# Mutations in an antibody Fv directed at a YmgB/AriR family protein

The target is a biofilm development regulator of the YmgB/AriR family, from Erwiniaceae. The site is largely helical, with a few loop residues, and presents both charged and nonpolar side chains.

Target sequence: MPQTRVGPALQNYLDSPDEQYATEAAIIGSIVRKLVATTGHVNNRAIILALVNELESKNNPIHQDVLRNCLQIVVGHTPDENN

Starting Fv: VH: EVQLQESGPGLVKPGGSLSLSCAASGFTFSYHDMSWVRQTPERGLEWVAYIRRTGSTYYAPSTVKGRFTVSRDNAKNTLYLQMNSLTSEDTAVYYCAAEDPKAPGRLAYWGQGTLVTVSS VL: DIQMTQSPASLSASVGDRVTITCRASENVILLLAWYQQKPGKSPKLLVYNADKLEEGVPSRFSGSGSGTDFSLTISSLQPEDFATYYCQHGLFDNMTFGSGTKLEIK

Predicted complex (target, then binder):
């Protein structure tokens, strides 16, 4: 069965994010809510896919930096499975 | 025309140090995250270091272990790699590469490569 | 750490052949698989990104596919300029890993 929720490490980060990354945490939270509303489930892989797709459409350098920060946060809180 | 040009080849003894540079032209250097990638026939391509356009740095942990420092000067359109405590395992062709701002992990522009030889 | 294993290590083929090169990751990877072409004495050139998206200017005879741990690059009708070494690459930021390479030679 595919995972239907945010991984524990990422969820714990989003519950108490670093102050300097509050904007990024809010964007990640917004993506989580959107995925749940549209597909009924979410996992870290789906969040990463959504961020990558959103980044492809952004031309503003500040928005690109924020989205890249979001990706680094999600990837960094996504532990390797079965390894 | 997009160009990335690494500094010329280097020969250094084991335990020595070498500084590489990579001059960029034909694109807005300050918009691109940059990487150093090295290559040998035996090990193929190996990522070495990554620097965000904002200055944050990241290193391959098993390969460089505190010996290498990546930096950039956006005003001079130049990427740098300081390599210390070199061993024969560091002998390789070193490439600088630019990441597409919209596609993380995609190395869209590559330099010509420069040979670093670590030999007694 | 994720390892990338390419198959075959080398391959001989004729102009006009359909060629498929595979790349297997040691763990599930997420979309950020790229393919590079490298000709002797030259630097790598990006062909495919995000597993199946063709880089601008790359001929349409190249295509990528796959997901999870298994990915492939296909050249539908091999041309003389396609003889090179091909590398897959997985990575995001500080976790970039290249495959071992596949050398494609003319028969």
């Amino acid at each position: 069965m595919p995972q239907t929720r945010v991984g524990p490490a990422l969820q714990n980060y989003l519950d108490s994010p670093d102050e300097q990354y509050a904007t990024e945490a809010a964007i990640i939270g917004s993506i989580v809510r959107k995925l749940v509303a549209t597909t009924g489930h979410v996992n870290n892989r789906a969040i990463i896919l959504a961020l990558v797709n959103e980044l492809e459409s952004k031309n503003n350098p500040i928005h690109q930096d924020v989205l890249r920060n979001c990706l680094q946060i999600v990837v960094g809180h996504t532990p390797d499975e079965n390894n | 025309e997009v160009q990335l040009q690494e500094s010329g080849p280097g020969l250094v003894k084991p335990g020595g140090s070498l500084s590489l540079s990579c001059a960029a032209s034909g694109f807005t250097f300050s918009y691109h995250d940059m990487s150093w990638v090295r290559q040998t026939p035996e090990r193929g391509l190996e990522w070495v270091a990554y620097i965000r356009r904002t200055g944050s740095t990241y290193y391959a942990p098993s390969t460089v272990k505190g010996r290498f420092t990546v930096s950039r000067d956006n005003a001079k359109n130049t990427l740098y790699l300081q390599m210390n405590s070199l061993t024969s395992e560091d002998t390789a062709v070193y490439y600088c590469a630019a990441e597409d701002p919209k596609a993380p992990g995609r190395l869209a522009y590559w330099g010509q490569g420069t040979l670093v030889t670590v030999s007694s | 750490d994720i390892q990338m294993t390419q198959s075959p290590a080398s391959l001989s083929a004729s102009v006009g052949d359909r060629v498929t090169i595979t790349c297997r990751a040691s763990e599930n990877v997420i979309l950020l698989l790229a393919w590079y072409q490298q000709k002797p004495g030259k630097s790598p050139k990006l062909l495919v990104y995000n597993a199946d998206k063709l880089e601008e200017g790359v001929p349409s005879r190249f295509s990528g596919s796959g997901s999870g741990t298994d990915f492939s690059l296909t050249i539908s009708s091999l041309q003389p300029e396609d003889f090179a070494t091909y590398y897959c690459q997985h990575g995001l930021f500080d976790n970039m890993t290249f495959g071992s390479g596949t050398k494609l030679e003319i028969k």

Binder residues carry the prefix H: (heavy chain) or L: (light chain), and target residues have none. Numbering is sequential along each chain and follows no antibody scheme. All structures and outcomes are computational predictions, and none has been checked by experiment.

## Round 1: H:p.Arg52Gln

The predicted affinity of the H:p.Arg52Gln variant comes out behind that of the starting design. In CDR-H2, H:Arg52 forms a salt bridge with Asp65 and hydrogen bonds to Asn69, Gln72 and the Asp65 backbone. Glutamine, shorter and neutral, only grazes Gln72, and the loss of this network probably explains the decline. H:Asp100 also loses its backbone hydrogen bond to Arg68, and L:Leu32 its packing against Val52.

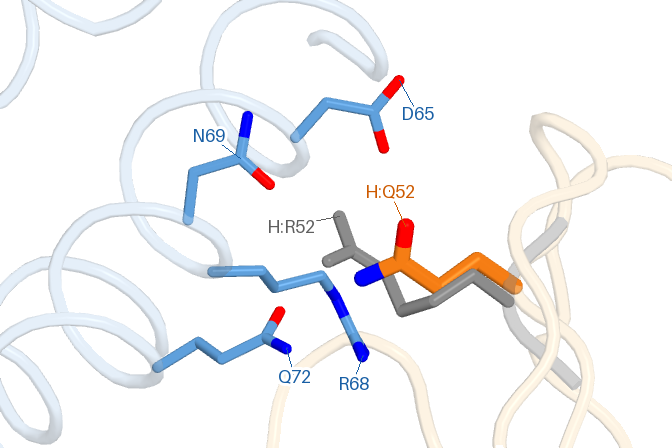
H:p.Arg52Gln, with the old side chain in gray, the new one in orange, and target residues Asp65, Arg68, Asn69 and Gln72 in blue. These views use one predicted model apiece and draw its polar contacts as dashes; the text goes by what most predictions agree on, which may be fewer bonds.

## Round 2: L:p.Leu92Gly

With L:p.Leu92Gly, the computed affinity for the target falls sharply. L:Leu92, in CDR-L3, makes only light contact with Leu71 and Val75, yet it may help cover this nonpolar patch or support its own loop. The variant cannot be placed reliably on the target, so its contacts are unknown.

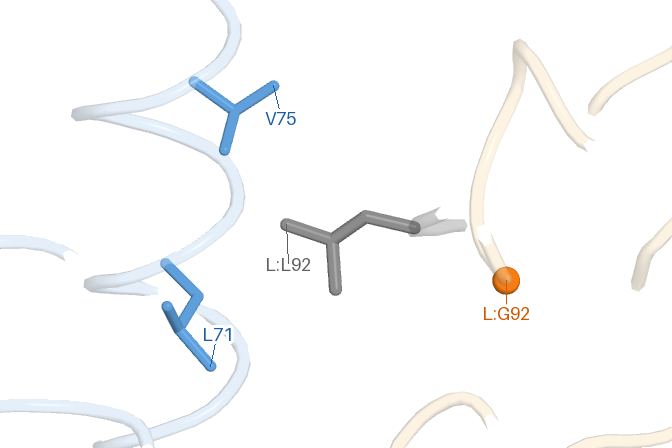
L:p.Leu92Gly, superimposed on the earlier design's pose, with Leu71 and Val75.

## Round 3: H:p.Arg53Glu

Once H:p.Arg53Glu is made, the binder is expected to grip the target far more loosely than the starting design does. H:Arg53, in CDR-H2, rests against Pro61, hydrogen bonds to its backbone and to Gln64, and forms a salt bridge with Asp65. The variant has no dependable binding geometry, but repulsion between glutamate and Asp65 is a plausible cause.

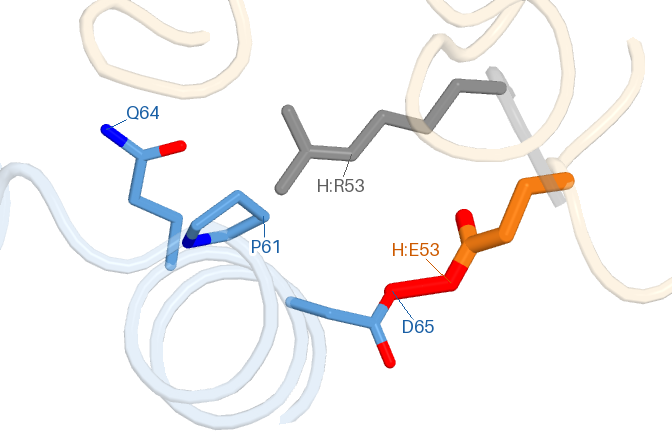
H:p.Arg53Glu with Pro61, Gln64 and Asp65.

## Round 4: L:p.Leu92Asn

Judged against the starting design, the L:p.Leu92Asn variant's modelled hold is much looser. Asparagine is close to leucine in size but polar, and the binder's placement again becomes uncertain. Together with the glycine result, this suggests that the position facing Leu71 and Val75 needs nonpolar bulk.

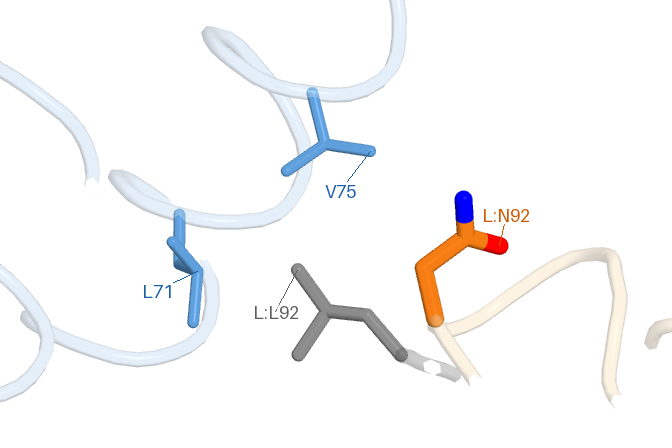
L:p.Leu92Asn with Leu71 and Val75.

## Round 5: L:p.Phe93Met

Against the target, the L:p.Phe93Met variant is predicted to perform better than the starting design. In CDR-L3, phenylalanine lies against Arg68, Leu71 and Gln72, whereas methionine retains only Arg68. The H:Arg52 hydrogen bond to Gln72 and the L:Leu32 contact with Val52 also disappear. A flexible side chain may fit more easily than a rigid ring, but the contacts do not explain the gain. The mutation is carried forward.

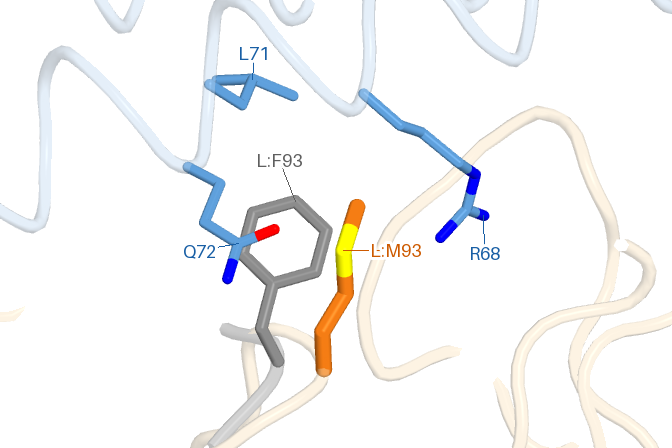
L:p.Phe93Met with Arg68, Leu71 and Gln72.

## Round 6: L:p.Leu31Val

The predicted affinity of the L:p.Leu31Val variant, set against the best design so far, comes out ahead. Both side chains at this CDR-L1 position sit against Leu49 and Val52. With the partners unchanged, the benefit may come from the compact, β-branched valine having less freedom to lose on binding. The mutation is kept.

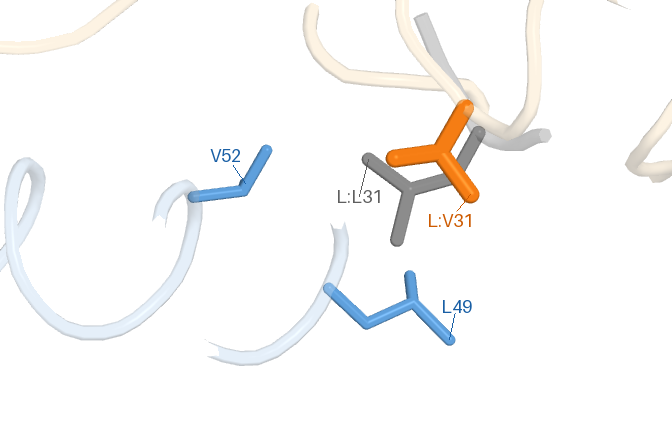
L:p.Leu31Val with Leu49 and Val52.

## Round 7: H:p.Ala103Ser

With H:p.Ala103Ser, the computed affinity stays about where it was. H:Ala103, in CDR-H3, hydrogen bonds to Arg68 through its backbone. Serine only brushes Leu55, Glu56 and Arg68, while H:Arg53 gains packing against Gln64. The added hydroxyl appears to offer no net benefit, and alanine stays.

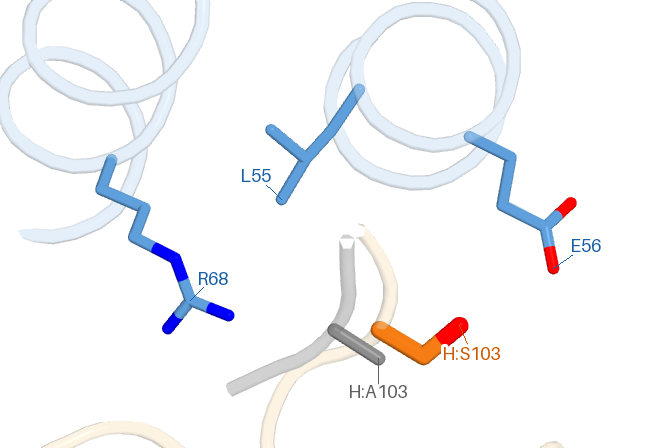
H:p.Ala103Ser with Leu55, Glu56 and Arg68.

## Round 8: H:p.Tyr58Val

Once H:p.Tyr58Val is made, the binder is expected to grip more loosely than the best design so far. H:Tyr58, in CDR-H2, just reaches Gln72, and valine makes no lasting target contact. H:Arg53 loses its hydrogen bonds to Gln64 and the Pro61 backbone, and L:Val31 leaves Leu49. New contacts of H:Tyr31 with Pro61 and H:Arg52 with the Asp65 carboxylate apparently fail to compensate.

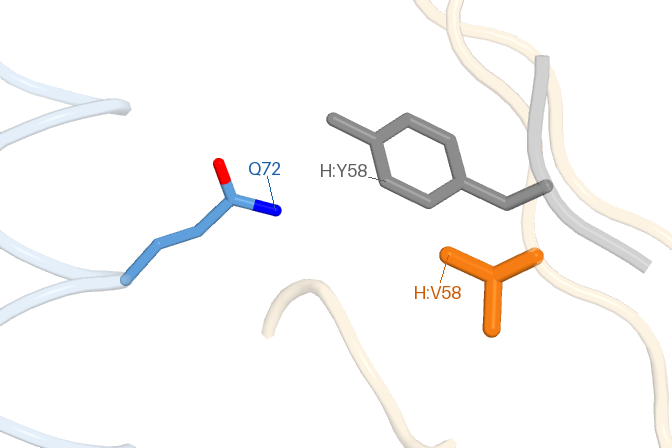
H:p.Tyr58Val with Gln72.

## Round 9: H:p.Arg52Gln

Judged against the best design so far, which now has two light-chain mutations, the H:p.Arg52Gln variant's modelled hold is looser. Hydrogen bonds to Asn69 and the Asp65 backbone give way to a faint contact with Asn69. H:Tyr31 and H:Pro101 gain packing, but L:Ile30 leaves Leu49 and H:Asp100 again loses its bond to Arg68. Arginine has no salt bridge to lose here, so its reach and hydrogen bonding probably matter in their own right.

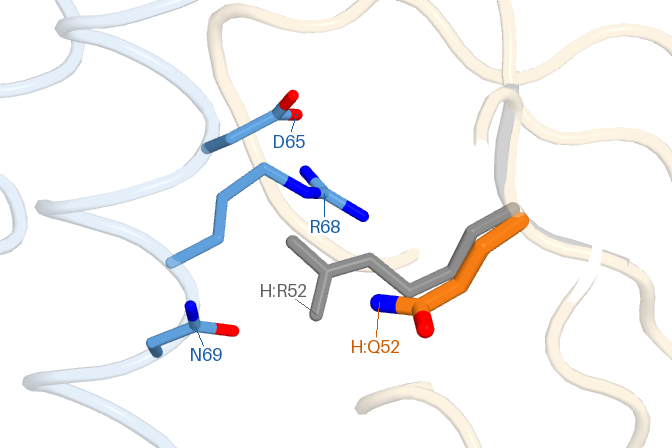
H:p.Arg52Gln with Asp65, Arg68 and Asn69.

## Round 10: L:p.Leu32Ile

The L:p.Leu32Ile variant is predicted to perform on par with the best design so far. In CDR-L1, leucine skims Val52 and Val75, while its isomer settles against Val52. H:Pro101 gains contact with Gln64 as H:Pro104 loses Leu55. These changes may offset one another, and leucine is retained.

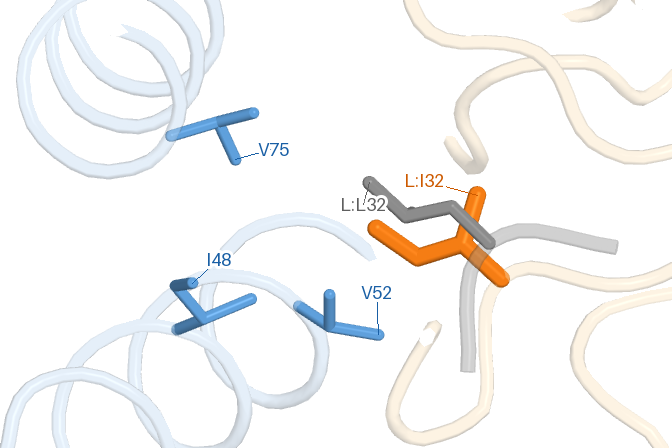
L:p.Leu32Ile with Ile48, Val52 and Val75.

## Round 11: H:p.Tyr50Arg

The predicted affinity of the H:p.Tyr50Arg variant comes out behind that of the best design so far. H:Tyr50, in CDR-H2, hydrogen bonds to Arg68, whereas arginine merely grazes Gln72. H:Arg52 trades its bond to the Asp65 backbone for a salt bridge and sits close to the like-charged Arg68, and H:Arg53 loses Pro61. Extra positive charge probably suits the surroundings of Arg68 poorly.

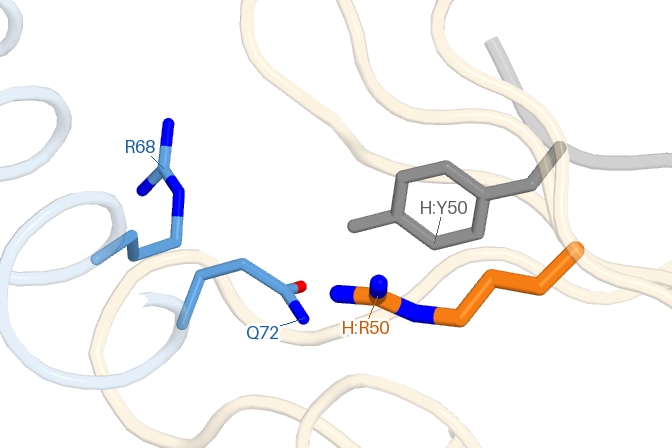
H:p.Tyr50Arg with Arg68 and Gln72.

## Round 12: L:p.Asn28Gln

With L:p.Asn28Gln, the computed affinity falls steeply. One added methylene in CDR-L1 exchanges a marginal contact with Asp80 for one with Arg45. L:Ile30 loses its packing against Arg45 and Leu49, although L:Glu27 meets Glu81 and H:Arg52 gains a salt bridge with Asp65. Asparagine may therefore act indirectly, shaping the loop that presents L:Ile30.

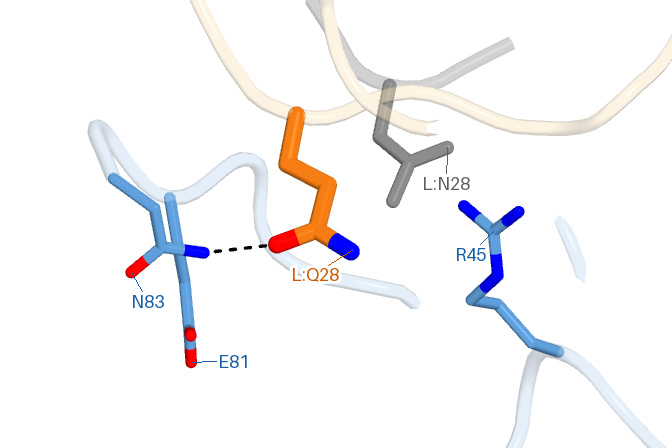
L:p.Asn28Gln with Arg45, Glu81 and Asn83.

## Round 13: L:p.Ile30Val

Once L:p.Ile30Val is made, the binder is expected to grip more tightly than the best design so far. Although one carbon smaller, valine keeps this CDR-L1 position in contact with Arg45, Ile48 and Leu49. H:Pro101 gains packing against Gln64, but it also does so in variants that bring no improvement. A closer fit of the smaller side chain is possible, though the contacts do not establish it. The mutation is carried forward.

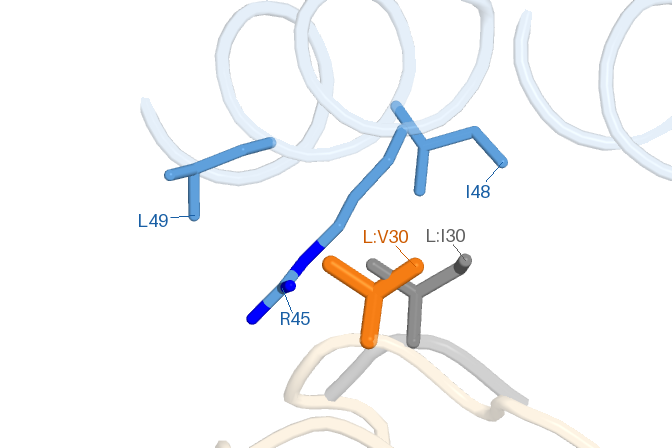
L:p.Ile30Val with Arg45, Ile48 and Leu49.

## Round 14: L:p.Asn50Val

Judged against the best design so far, the L:p.Asn50Val variant's modelled hold is far looser. L:Asn50, in CDR-L2, lightly touches Val52 and Glu56. Valine packs against Val52, H:Pro104 gains Leu71, and L:Lys53 forms a salt bridge with Glu56, but H:Tyr50 loses its hydrogen bond to Arg68. That loss, or the removal of a polar group beside Glu56, may contribute, although neither clearly accounts for so large a drop.

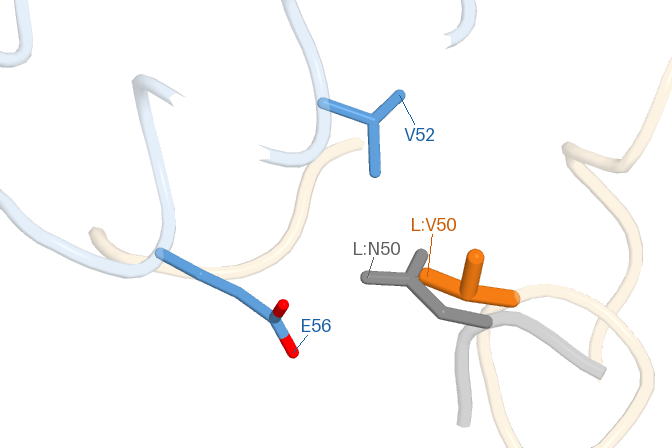
L:p.Asn50Val with Val52 and Glu56.

## Round 15: H:p.Tyr58Asn

The H:p.Tyr58Asn variant is predicted to perform worse than the best design so far. In this background tyrosine hydrogen bonds to Gln72, while asparagine has no persistent target contact. H:Asp100 loses its bond to Arg68, and H:Arg52 approaches that like charge, although H:Pro104 and L:Val31 gain packing. Since small polar and small nonpolar replacements both lose ground, the length of tyrosine probably matters.

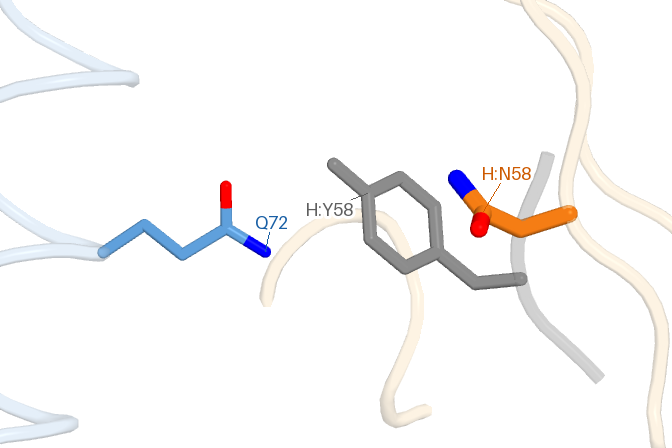
H:p.Tyr58Asn with Gln72.

## Round 16: H:p.Tyr31Gln

The predicted affinity of the H:p.Tyr31Gln variant comes out about even with that of the best design so far. In CDR-H1, tyrosine rests on Pro61, which glutamine scarcely reaches, and H:Pro101 loses its packing against Gln64. Neither contact seems essential. The mutation is not adopted.

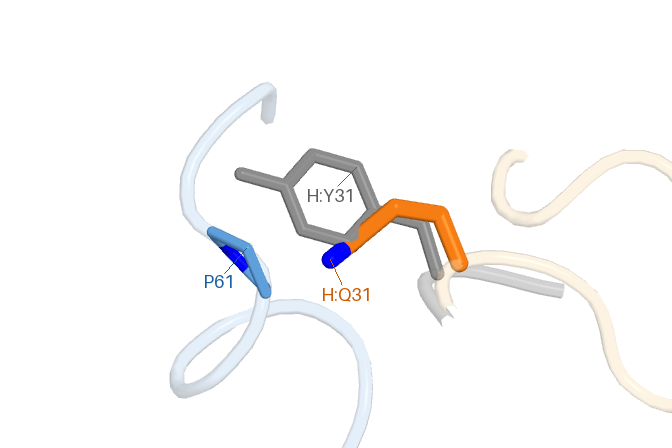
H:p.Tyr31Gln with Pro61.

## The design combining L:p.Ile30Val, L:p.Leu31Val and L:p.Phe93Met

The best design overall is that of round 13, which carries these three mutations and is predicted to bind far better than the starting Fv. Its interface is modelled with confidence.

Final Fv: VH: EVQLQESGPGLVKPGGSLSLSCAASGFTFSYHDMSWVRQTPERGLEWVAYIRRTGSTYYAPSTVKGRFTVSRDNAKNTLYLQMNSLTSEDTAVYYCAAEDPKAPGRLAYWGQGTLVTVSS VL: DIQMTQSPASLSASVGDRVTITCRASENVVVLLAWYQQKPGKSPKLLVYNADKLEEGVPSRFSGSGSGTDFSLTISSLQPEDFATYYCQHGLMDNMTFGSGTKLEIK

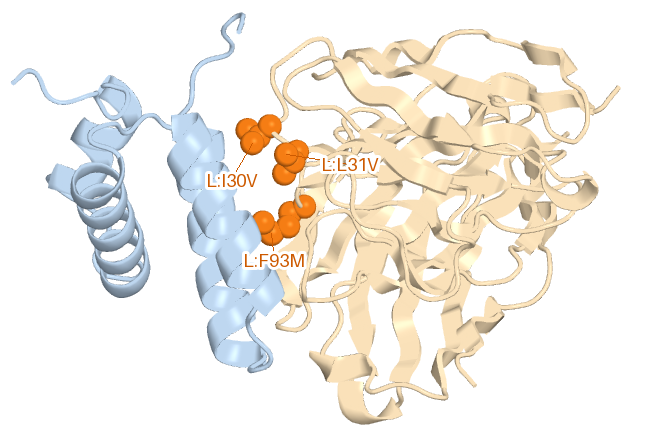
The final complex, with the target in pale blue, the binder in pale orange, and the side chains that differ from the start as orange spheres.

## What the target wants from a binder

The predictions favor a polar heavy-chain network around Arg68 and Asp65. Arg68 takes salt bridges from H:Asp33 and H:Glu99, neither mutated here, and hydrogen bonds from H:Tyr50 and the CDR-H3 backbone. The Asp65 region favors the long, positively charged H:Arg52 and H:Arg53, and Gln72 favors the reach of H:Tyr58.

On the light chain, the predictions favor aliphatic side chains: compact L:Val30 and L:Val31 against the helix bearing Leu49, L:Leu92 against Leu71 and Val75, and flexible L:Met93 against Arg68 and Gln72. H:Tyr31, H:Ala103 and L:Leu32 each tolerate the one replacement tried.

The predictions argue against neutralizing H:Arg52, reversing the charge of H:Arg53, adding positive charge beside Arg68, shortening H:Tyr58, or removing the nonpolar bulk of L:Leu92. They also favor keeping L:Asn28 and L:Asn50, where slight target contact belies the large cost of the mutations tried.